Designing an antibody against ribosomal protein uL23

The target is uL23, a protein of the large ribosomal subunit of Methylococcus capsulatus.

Target sequence: MNQIELMRTLIAPVVSEKSTAGAEKNRQFVFRVKPAASKLQIKSAVELMFGVKVDSVRILNVKGKSKRFGRFMGQRSDWKKAYVKLKPGFDIELAVN

The binder is an antibody Fv, a pair of heavy-chain and light-chain variable domains.

Starting design: VH: EVQLVQSGAEVKKPGASVKVSCKASGYNLSISNIHWVRQAPGQGLEWIGGIYLVRDLTKYRRKFQGRVTMTADTSTSTVYMELSSLRSEDTAVYYCTRYKVGLFNAVIDYWGQGTLVTVSS VL: DVQVTQSPSSLSASVGDRVTITCRSSQSLDLYGFMNYLSWYLHKPGKAPQLLIYGASNRLSGVPDRFSGSGSGTDFTLTISSLQPEDFATYYCLQALLPPFTFGQGTKVEIK

Modelled complex:
Amino acid sequence: MNQIELMRTLIAPVVSEKSTAGAEKNRQFVFRVKPAASKLQIKSAVELMFGVKVDSVRILNVKGKSKRFGRFMGQRSDWKKAYVKLKPGFDIELAVN
Amino acid sequence: EVQLVQSGAEVKKPGASVKVSCKASGYNLSISNIHWVRQAPGQGLEWIGGIYLVRDLTKYRRKFQGRVTMTADTSTSTVYMELSSLRSEDTAVYYCTRYKVGLFNAVIDYWGQGTLVTVSS
Amino acid sequence: DVQVTQSPSSLSASVGDRVTITCRSSQSLDLYGFMNYLSWYLHKPGKAPQLLIYGASNRLSGVPDRFSGSGSGTDFTLTISSLQPEDFATYYCLQALLPPFTFGQGTKVEIK
């Protein structure tokens, strides 16, 4: 898997008061990832993208919501939430100062 | 305070090698990415390559592949760039820089003071 | 490789003028949806380059608010709303999406 394909595993960070507290206290970061993403792919993507070492990855699958489009019912794509804990000594800042 | 302090100016003959040092202070070099950029007289900025210390990886621009080596000594918080088979067109100011990646951006945020390398016959 | 083309190569301006510099990339620099890999630097002779704008539009702390960045994808702009005497310098954009990282060729802003 090339670097671009691997980096596309991560769709977006999930930033909230809860996830920010996890980052500060436990070096744990939350990402929205592609549904097909494996723990190994997510670990590799985070390590590549942010230059860190990952201790563990937990996954939560999130079912896409149904939505009406005229007389049809449509469904948004399923997605994954990944909880990524970094090894001691590593951090990811929200933005560069 | 983050600082990148480079070794002093050097004068070299064609065919020689030069090794420029870059000492980092005010942060942990071992979790850092250091990139080297140069500027020849009258020219723009040119990226040479980078060392990614966490990943134990180097990347070089193709034109320098085979002539450049980047290394680090984390016990002294120092990164080195060695350029061999020097030519007159390698005359430039060489900068070490810190490449930093945050959750929403990536940037070169700190620059060393620069090291002038003059290659003359 | 990602090509980055900067324009103009030079310009002459007076104190108080509005200055606009553009940077065009051969590939989209916000490919991953939440990161942008375009930054702007100011460079004066004898000094190290200084970061002004990161992530296309974010002004570094301590940079005067007359500097602004805009754009996304492949087209980016640095604007100086009211040029000051200390702003006469050469400006560079940088893409840091993919190695080799590439700078624009520079825009020299000279006093008229």

Numbering is sequential along each chain and follows no antibody scheme. The site on the target is largely hydrophobic, combining helix residues such as M7, M49 and F50, strand residues I11, A12, P13 and F31, and a loop running from G89 to N97. The antibody meets it mainly through the loops CDR-H3 and CDR-L1. Nothing here is measured: all structures and outcomes are predictions.

Each design is compared with the current lead, at first the starting design, and its mutations are kept only if it takes over that place.

What happens with heavy-chain G102I, in CDR-H3?

Result: a large predicted loss. The glycine lies lightly against target F50, I92, E93 and L94, and with isoleucine the model cannot place the antibody reliably. There may be no room for a bulky side chain, or the loop may need glycine's backbone freedom.

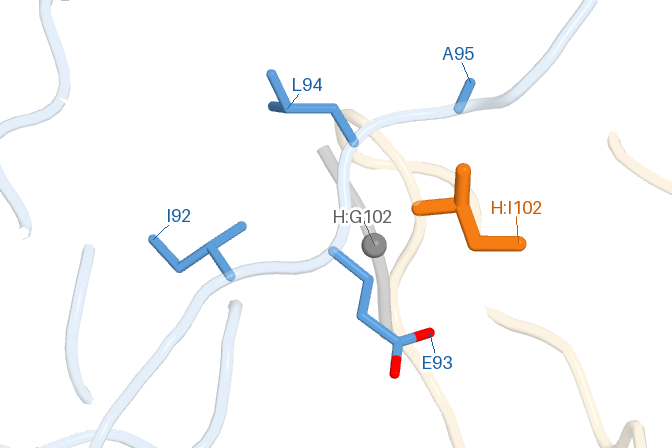
Heavy-chain G102I near target I92, E93 and L94, with the old side chain gray, the new one orange and the target blue. Here and below, any dashes link polar atoms that lie close in one sampled model; the text follows the consensus of the predictions, so the two can differ.

How do heavy-chain L103W and D109L, both in CDR-H3, fare together?

Result: the design is far less likely to bind, by the model. L103 nestles among target P13, F31, F50, I92 and L94 and makes backbone hydrogen bonds with E93 and L94, whereas heavy-chain D109 has no lasting contact. No dependable complex emerges. Tryptophan may overfill the pocket, but either mutation could be responsible.

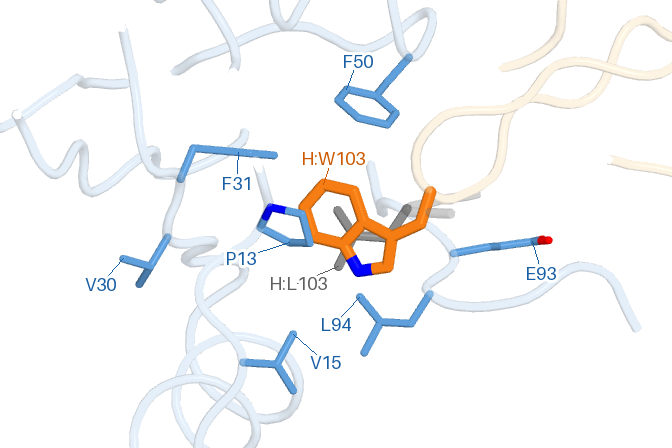
Heavy-chain L103W among target P13, F31, F50 and L94.

What about heavy-chain L103H with light-chain Y32F, in CDR-L1?

Result: the pair is predicted to be strongly deleterious. Histidine brings a polar ring to leucine's oily pocket, while phenylalanine removes the hydroxyl from a tyrosine lying against target M7 and R8. The binding mode becomes uncertain. Chemistry points toward the histidine, though the effects cannot be separated.

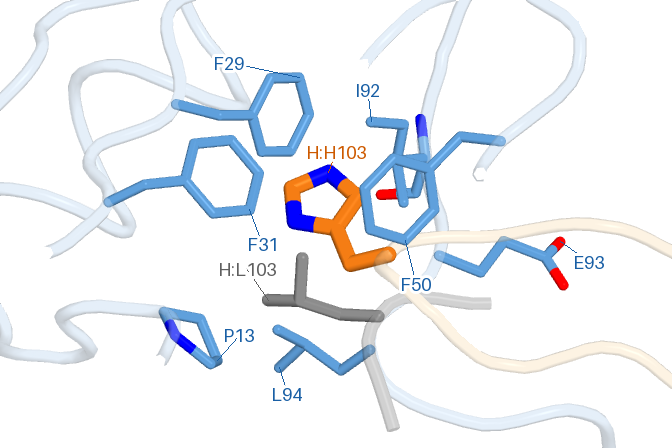
Heavy-chain L103H, laid onto the earlier design's pose, near target P13, F31, F50 and I92.

What does heavy-chain L103A do alone?

Result: the antibody is predicted to bind far more weakly, and it no longer settles into a clear position. Alanine is nonpolar, but its methyl group probably leaves empty the space that leucine fills between target P13, F31 and F50.

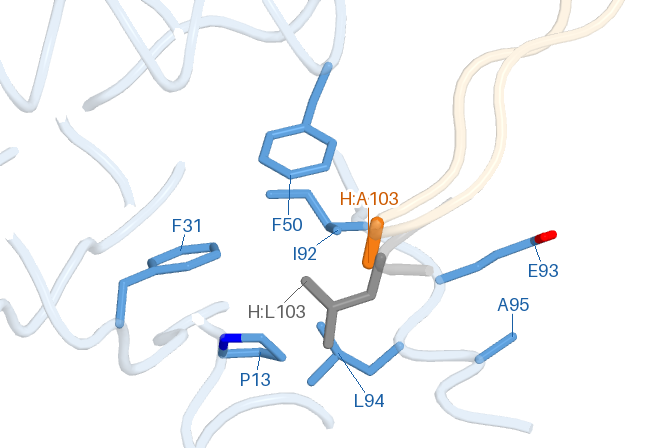
Heavy-chain L103A among target P13, F31, F50 and I92.

How does light-chain Y32W compare?

Result: it is predicted to be neutral. Tryptophan keeps tyrosine's contacts with target M7 and R8 and also reaches I11 and M49. Touching more of the target brings no clear advantage here, and tyrosine stays.

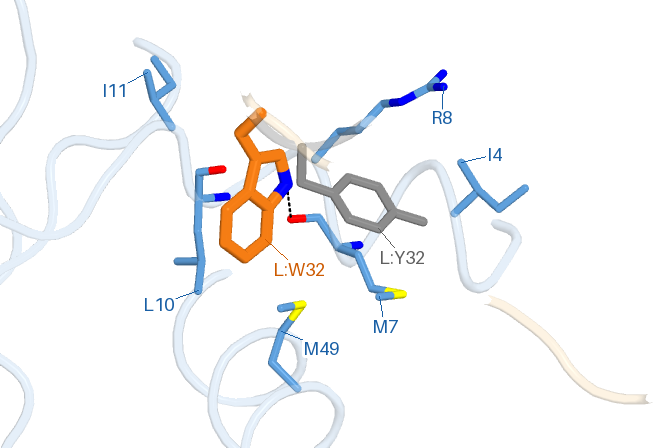
Light-chain Y32W beside target M7, R8, I11 and M49.

What follows from heavy-chain V107A, in CDR-H3?

Result: essentially no predicted change. Valine rests on target V96, which alanine only grazes. Heavy-chain R55 also leaves target L48, and heavy-chain L103 loses its backbone hydrogen bond to target L94. These interactions appear dispensable.

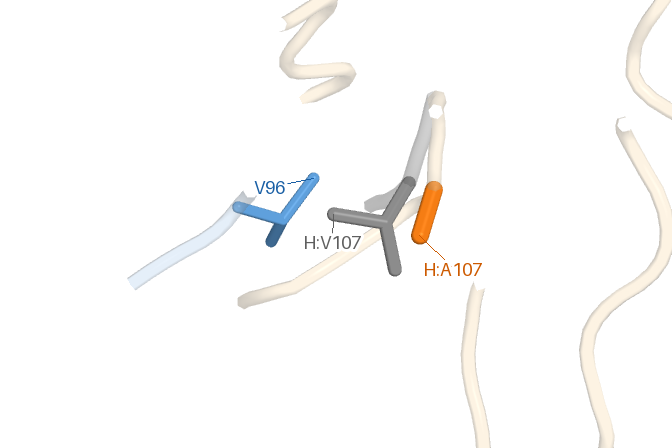
Heavy-chain V107A next to target V96.

And light-chain Y32I?

Result: a predicted gain, and this design becomes the current lead. Isoleucine holds target M7 and trades R8 for M49, while heavy-chain R55 and L103 lose the same interactions as in the previous design. Tryptophan also reaches M49, so that contact alone is no explanation. A compact, branched side chain may simply fit the methionines better.

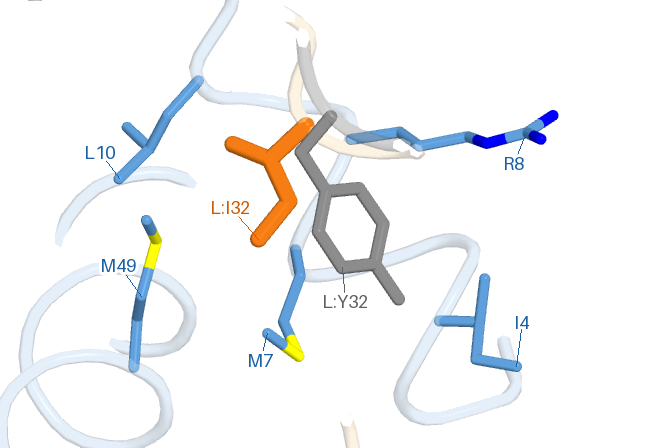
Light-chain Y32I beside target M7, R8 and M49.

What does the isomer swap light-chain I32L do?

Result: the modelled interface deteriorates, so isoleucine stays. Leucine keeps target M49 but leaves M7 for L10 and I11, both of which light-chain F34 stops touching. Heavy-chain K100 also loses its packing against target E93, although heavy-chain R55 meets target E47 and the backbone bond to target L94 returns. Branching one carbon farther out may make leucine intrude on its aromatic neighbour.

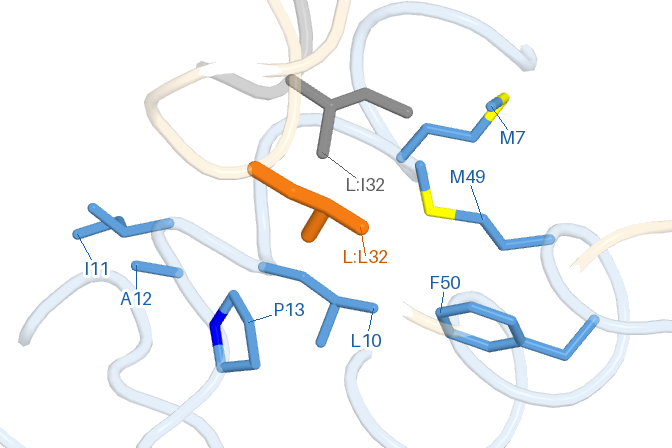
Light-chain I32L near target M7, L10, I11 and M49.

How does heavy-chain L103V fare alongside light-chain L98F, in CDR-L3?

Result: a large predicted loss, with no trustworthy arrangement of the complex. Valine may be too short for the pocket around target F31, and phenylalanine may crowd target Q3 and I4, where the light-chain leucine sits. Neither is tested alone.

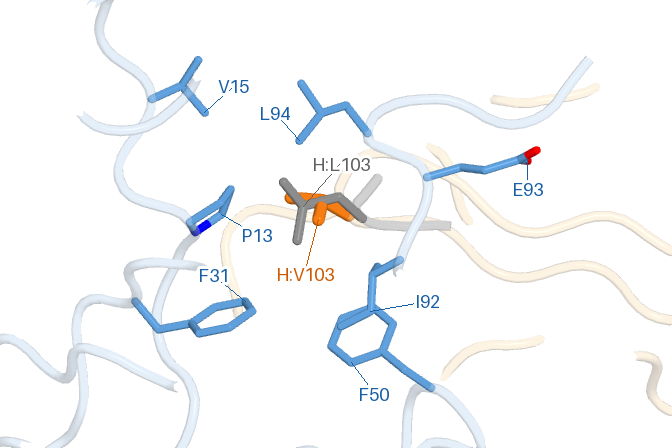
Heavy-chain L103V among target P13, F31, F50 and I92.

What comes of light-chain F34W, in CDR-L1?

Result: the modelled interface improves greatly, and the mutation joins I32 in the current lead. Tryptophan retains phenylalanine's contacts with target L10, I11, A12, P13 and M49, and extends to F31. Since heavy-chain L103 also touches target P13 and F31, the larger ring plausibly helps both loops bury one continuous hydrophobic patch.

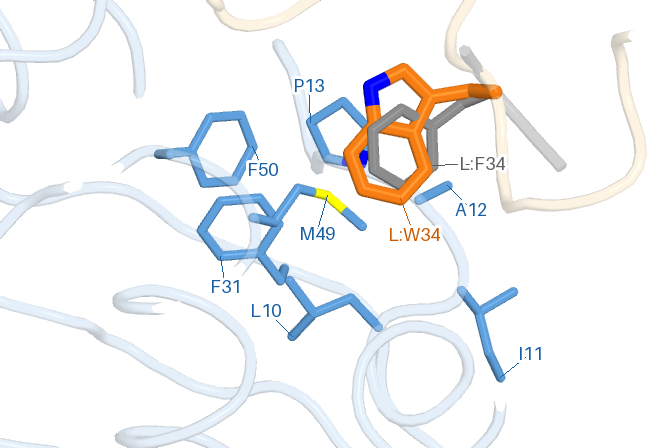
Light-chain F34W against target L10, I11, A12, P13, F31 and M49.

What is the effect of light-chain N36K, in the same loop?

Result: it is predicted to be neutral. Neither side chain stays in contact with the target, so the added positive charge has no evident partner.

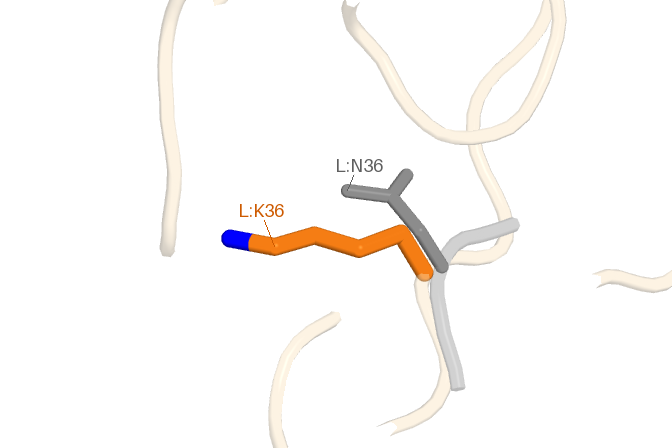
Light-chain N36K, with no target residue close enough to show.

What about light-chain A56V, in CDR-L2?

Result: predicted binding is about the same. Alanine and valine both stay off the target. Light-chain L98 picks up target M7 elsewhere, without apparent benefit.

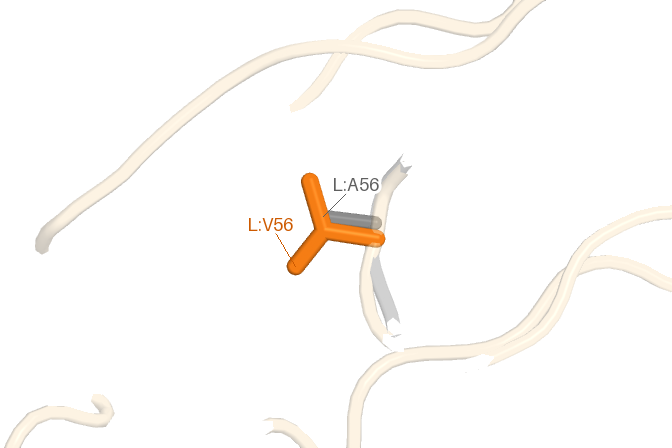
Light-chain A56V, with no target residue near enough to draw.

How does heavy-chain L57E, in CDR-H2, turn out?

Result: the design is about as likely to bind, by the model. Neither residue engages the target, which may be why an acid can replace a hydrophobic group. A contact appears between light-chain L60 and target N97, but the current lead stands.

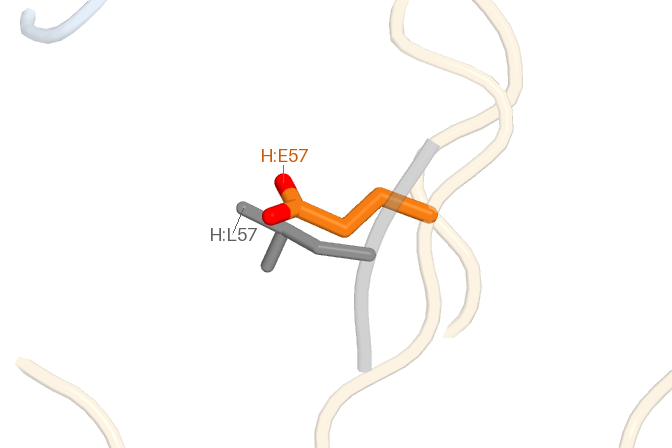
Heavy-chain L57E, with no target residue close enough to appear.

What happens with heavy-chain L103F?

Result: the antibody is predicted to bind much more weakly. Phenylalanine keeps target P13, F31, I92 and L94 and the backbone bond to E93, but exchanges F50 for F29. That modest shift hardly explains so large a loss. Perhaps a flat ring cannot match the pocket as leucine does.

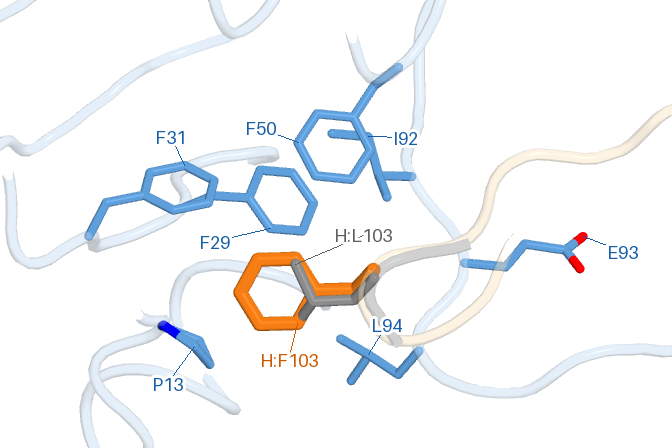
Heavy-chain L103F among target P13, F29, F31 and F50.

Where does light-chain N58S, in CDR-L2, leave the design?

Result: the modelled interface holds level. Neither asparagine nor serine makes a persistent target contact, so exchanging these small polar groups seems to matter little.

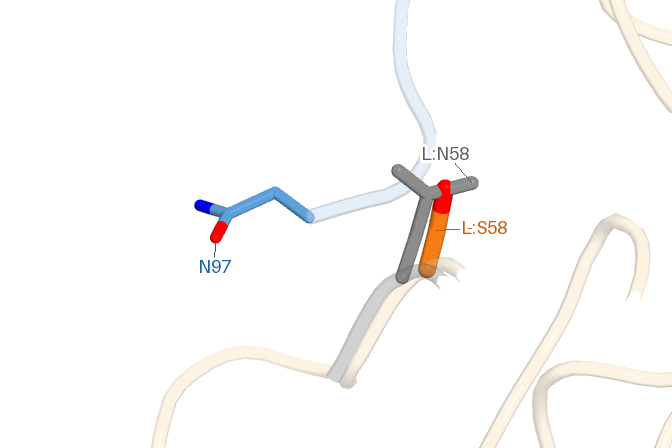
Light-chain N58S near target N97.

What does the framework mutation light-chain Y54F do?

Result: neither a predicted gain nor a loss. Tyrosine has no regular partner on the target, whereas phenylalanine leans on V96. Light-chain L31 also meets target R8, yet these additions do not displace the current lead.

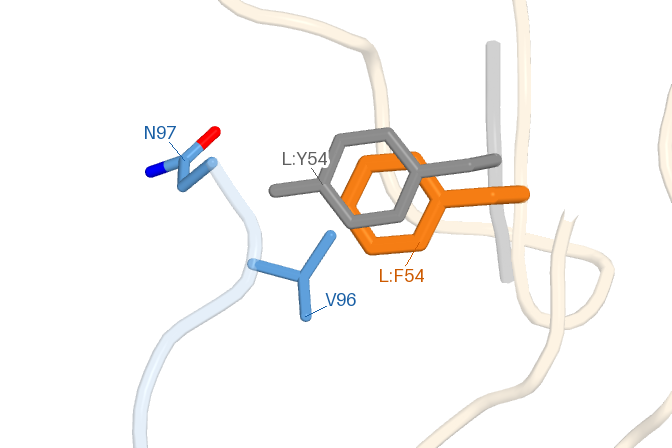
Light-chain Y54F beside target V96 and N97.

How do heavy-chain G102S and L103N behave together?

Result: they are predicted to be severely deleterious, leaving no well-defined complex. Serine adds a side chain where glycine skims target F50, I92 and E93, and asparagine offers an amide to the hydrophobic pocket. Either could account for the loss.

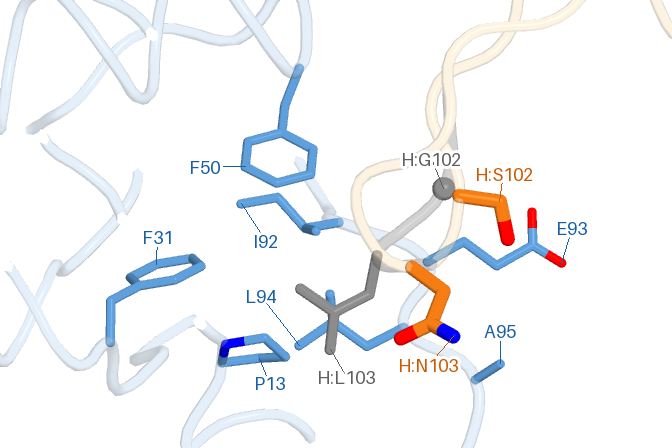
Heavy-chain G102S and L103N near target P13, F31, F50, I92 and E93.

What about light-chain I32V with light-chain Y54S?

Result: the design is predicted to bind more tightly, and both mutations enter the current lead. Isoleucine by now touches target I4 and M7, whereas valine touches M7 and M49. Serine makes a hydrogen bond to target N97 that tyrosine lacks. Elsewhere, heavy-chain F104 gains target V96 and light-chain L31 gains target R8. Both the nonpolar fit and the polar bond may help, but the credit belongs to the pair.

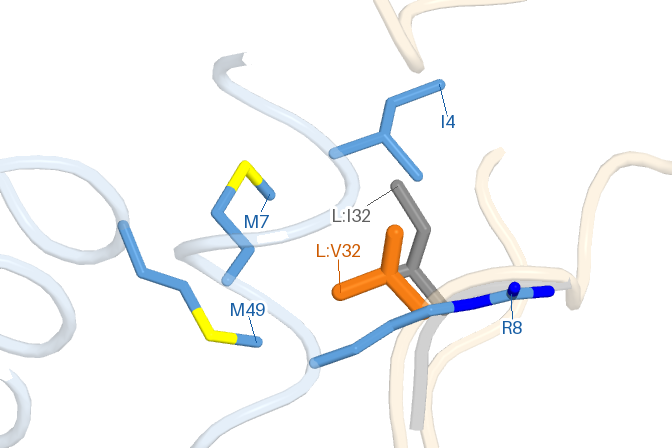
Light-chain I32V beside target I4, M7, R8 and M49.

That design ranks best of the series. It differs from the start by light-chain Y32V, F34W and Y54S, and is far more likely to bind, by the model, with a confidently predicted interface.

Final design: VH: EVQLVQSGAEVKKPGASVKVSCKASGYNLSISNIHWVRQAPGQGLEWIGGIYLVRDLTKYRRKFQGRVTMTADTSTSTVYMELSSLRSEDTAVYYCTRYKVGLFNAVIDYWGQGTLVTVSS VL: DVQVTQSPSSLSASVGDRVTITCRSSQSLDLVGWMNYLSWYLHKPGKAPQLLISGASNRLSGVPDRFSGSGSGTDFTLTISSLQPEDFATYYCLQALLPPFTFGQGTKVEIK

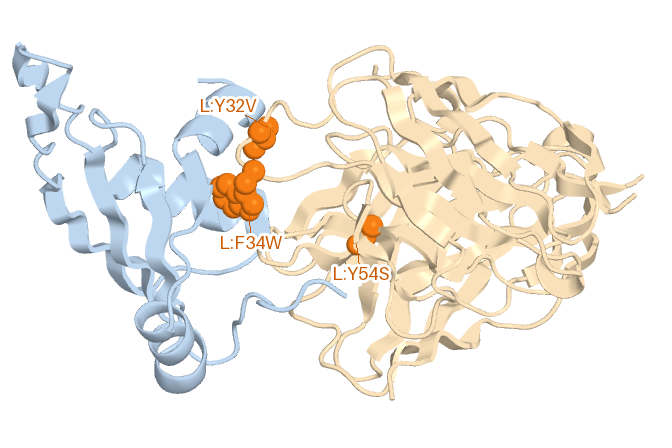
The final complex, with the target pale blue, the antibody pale orange and the side chains that differ from the start as orange spheres.

So what does this target want? The predictions favor a hydrophobic core shared by CDR-H3 and CDR-L1. At heavy-chain 103 they favor leucine, seated among target P13, F31, F50, I92 and L94, with glycine before it. At light-chain 34 they favor tryptophan, spanning target L10 to P13, F31 and M49. At light-chain 32 they favor a compact side chain branched close to the backbone, next to target M7: isoleucine, or valine when paired with light-chain S54, which bonds to target N97. Around this core, the final model has heavy-chain I31 and V54 on target F90 and a salt bridge from heavy-chain K100 to target E93, though no mutation tests these directly.

The predictions argue against shrinking heavy-chain L103 to alanine or enlarging it to phenylalanine, against bulk at heavy-chain 102, and against leucine at light-chain 32. Polar residues at heavy-chain 103 also look unfavorable, although they appear only in combinations. Mutations at positions that stay clear of the target change little, and extra contacts alone are no promise of a predicted gain.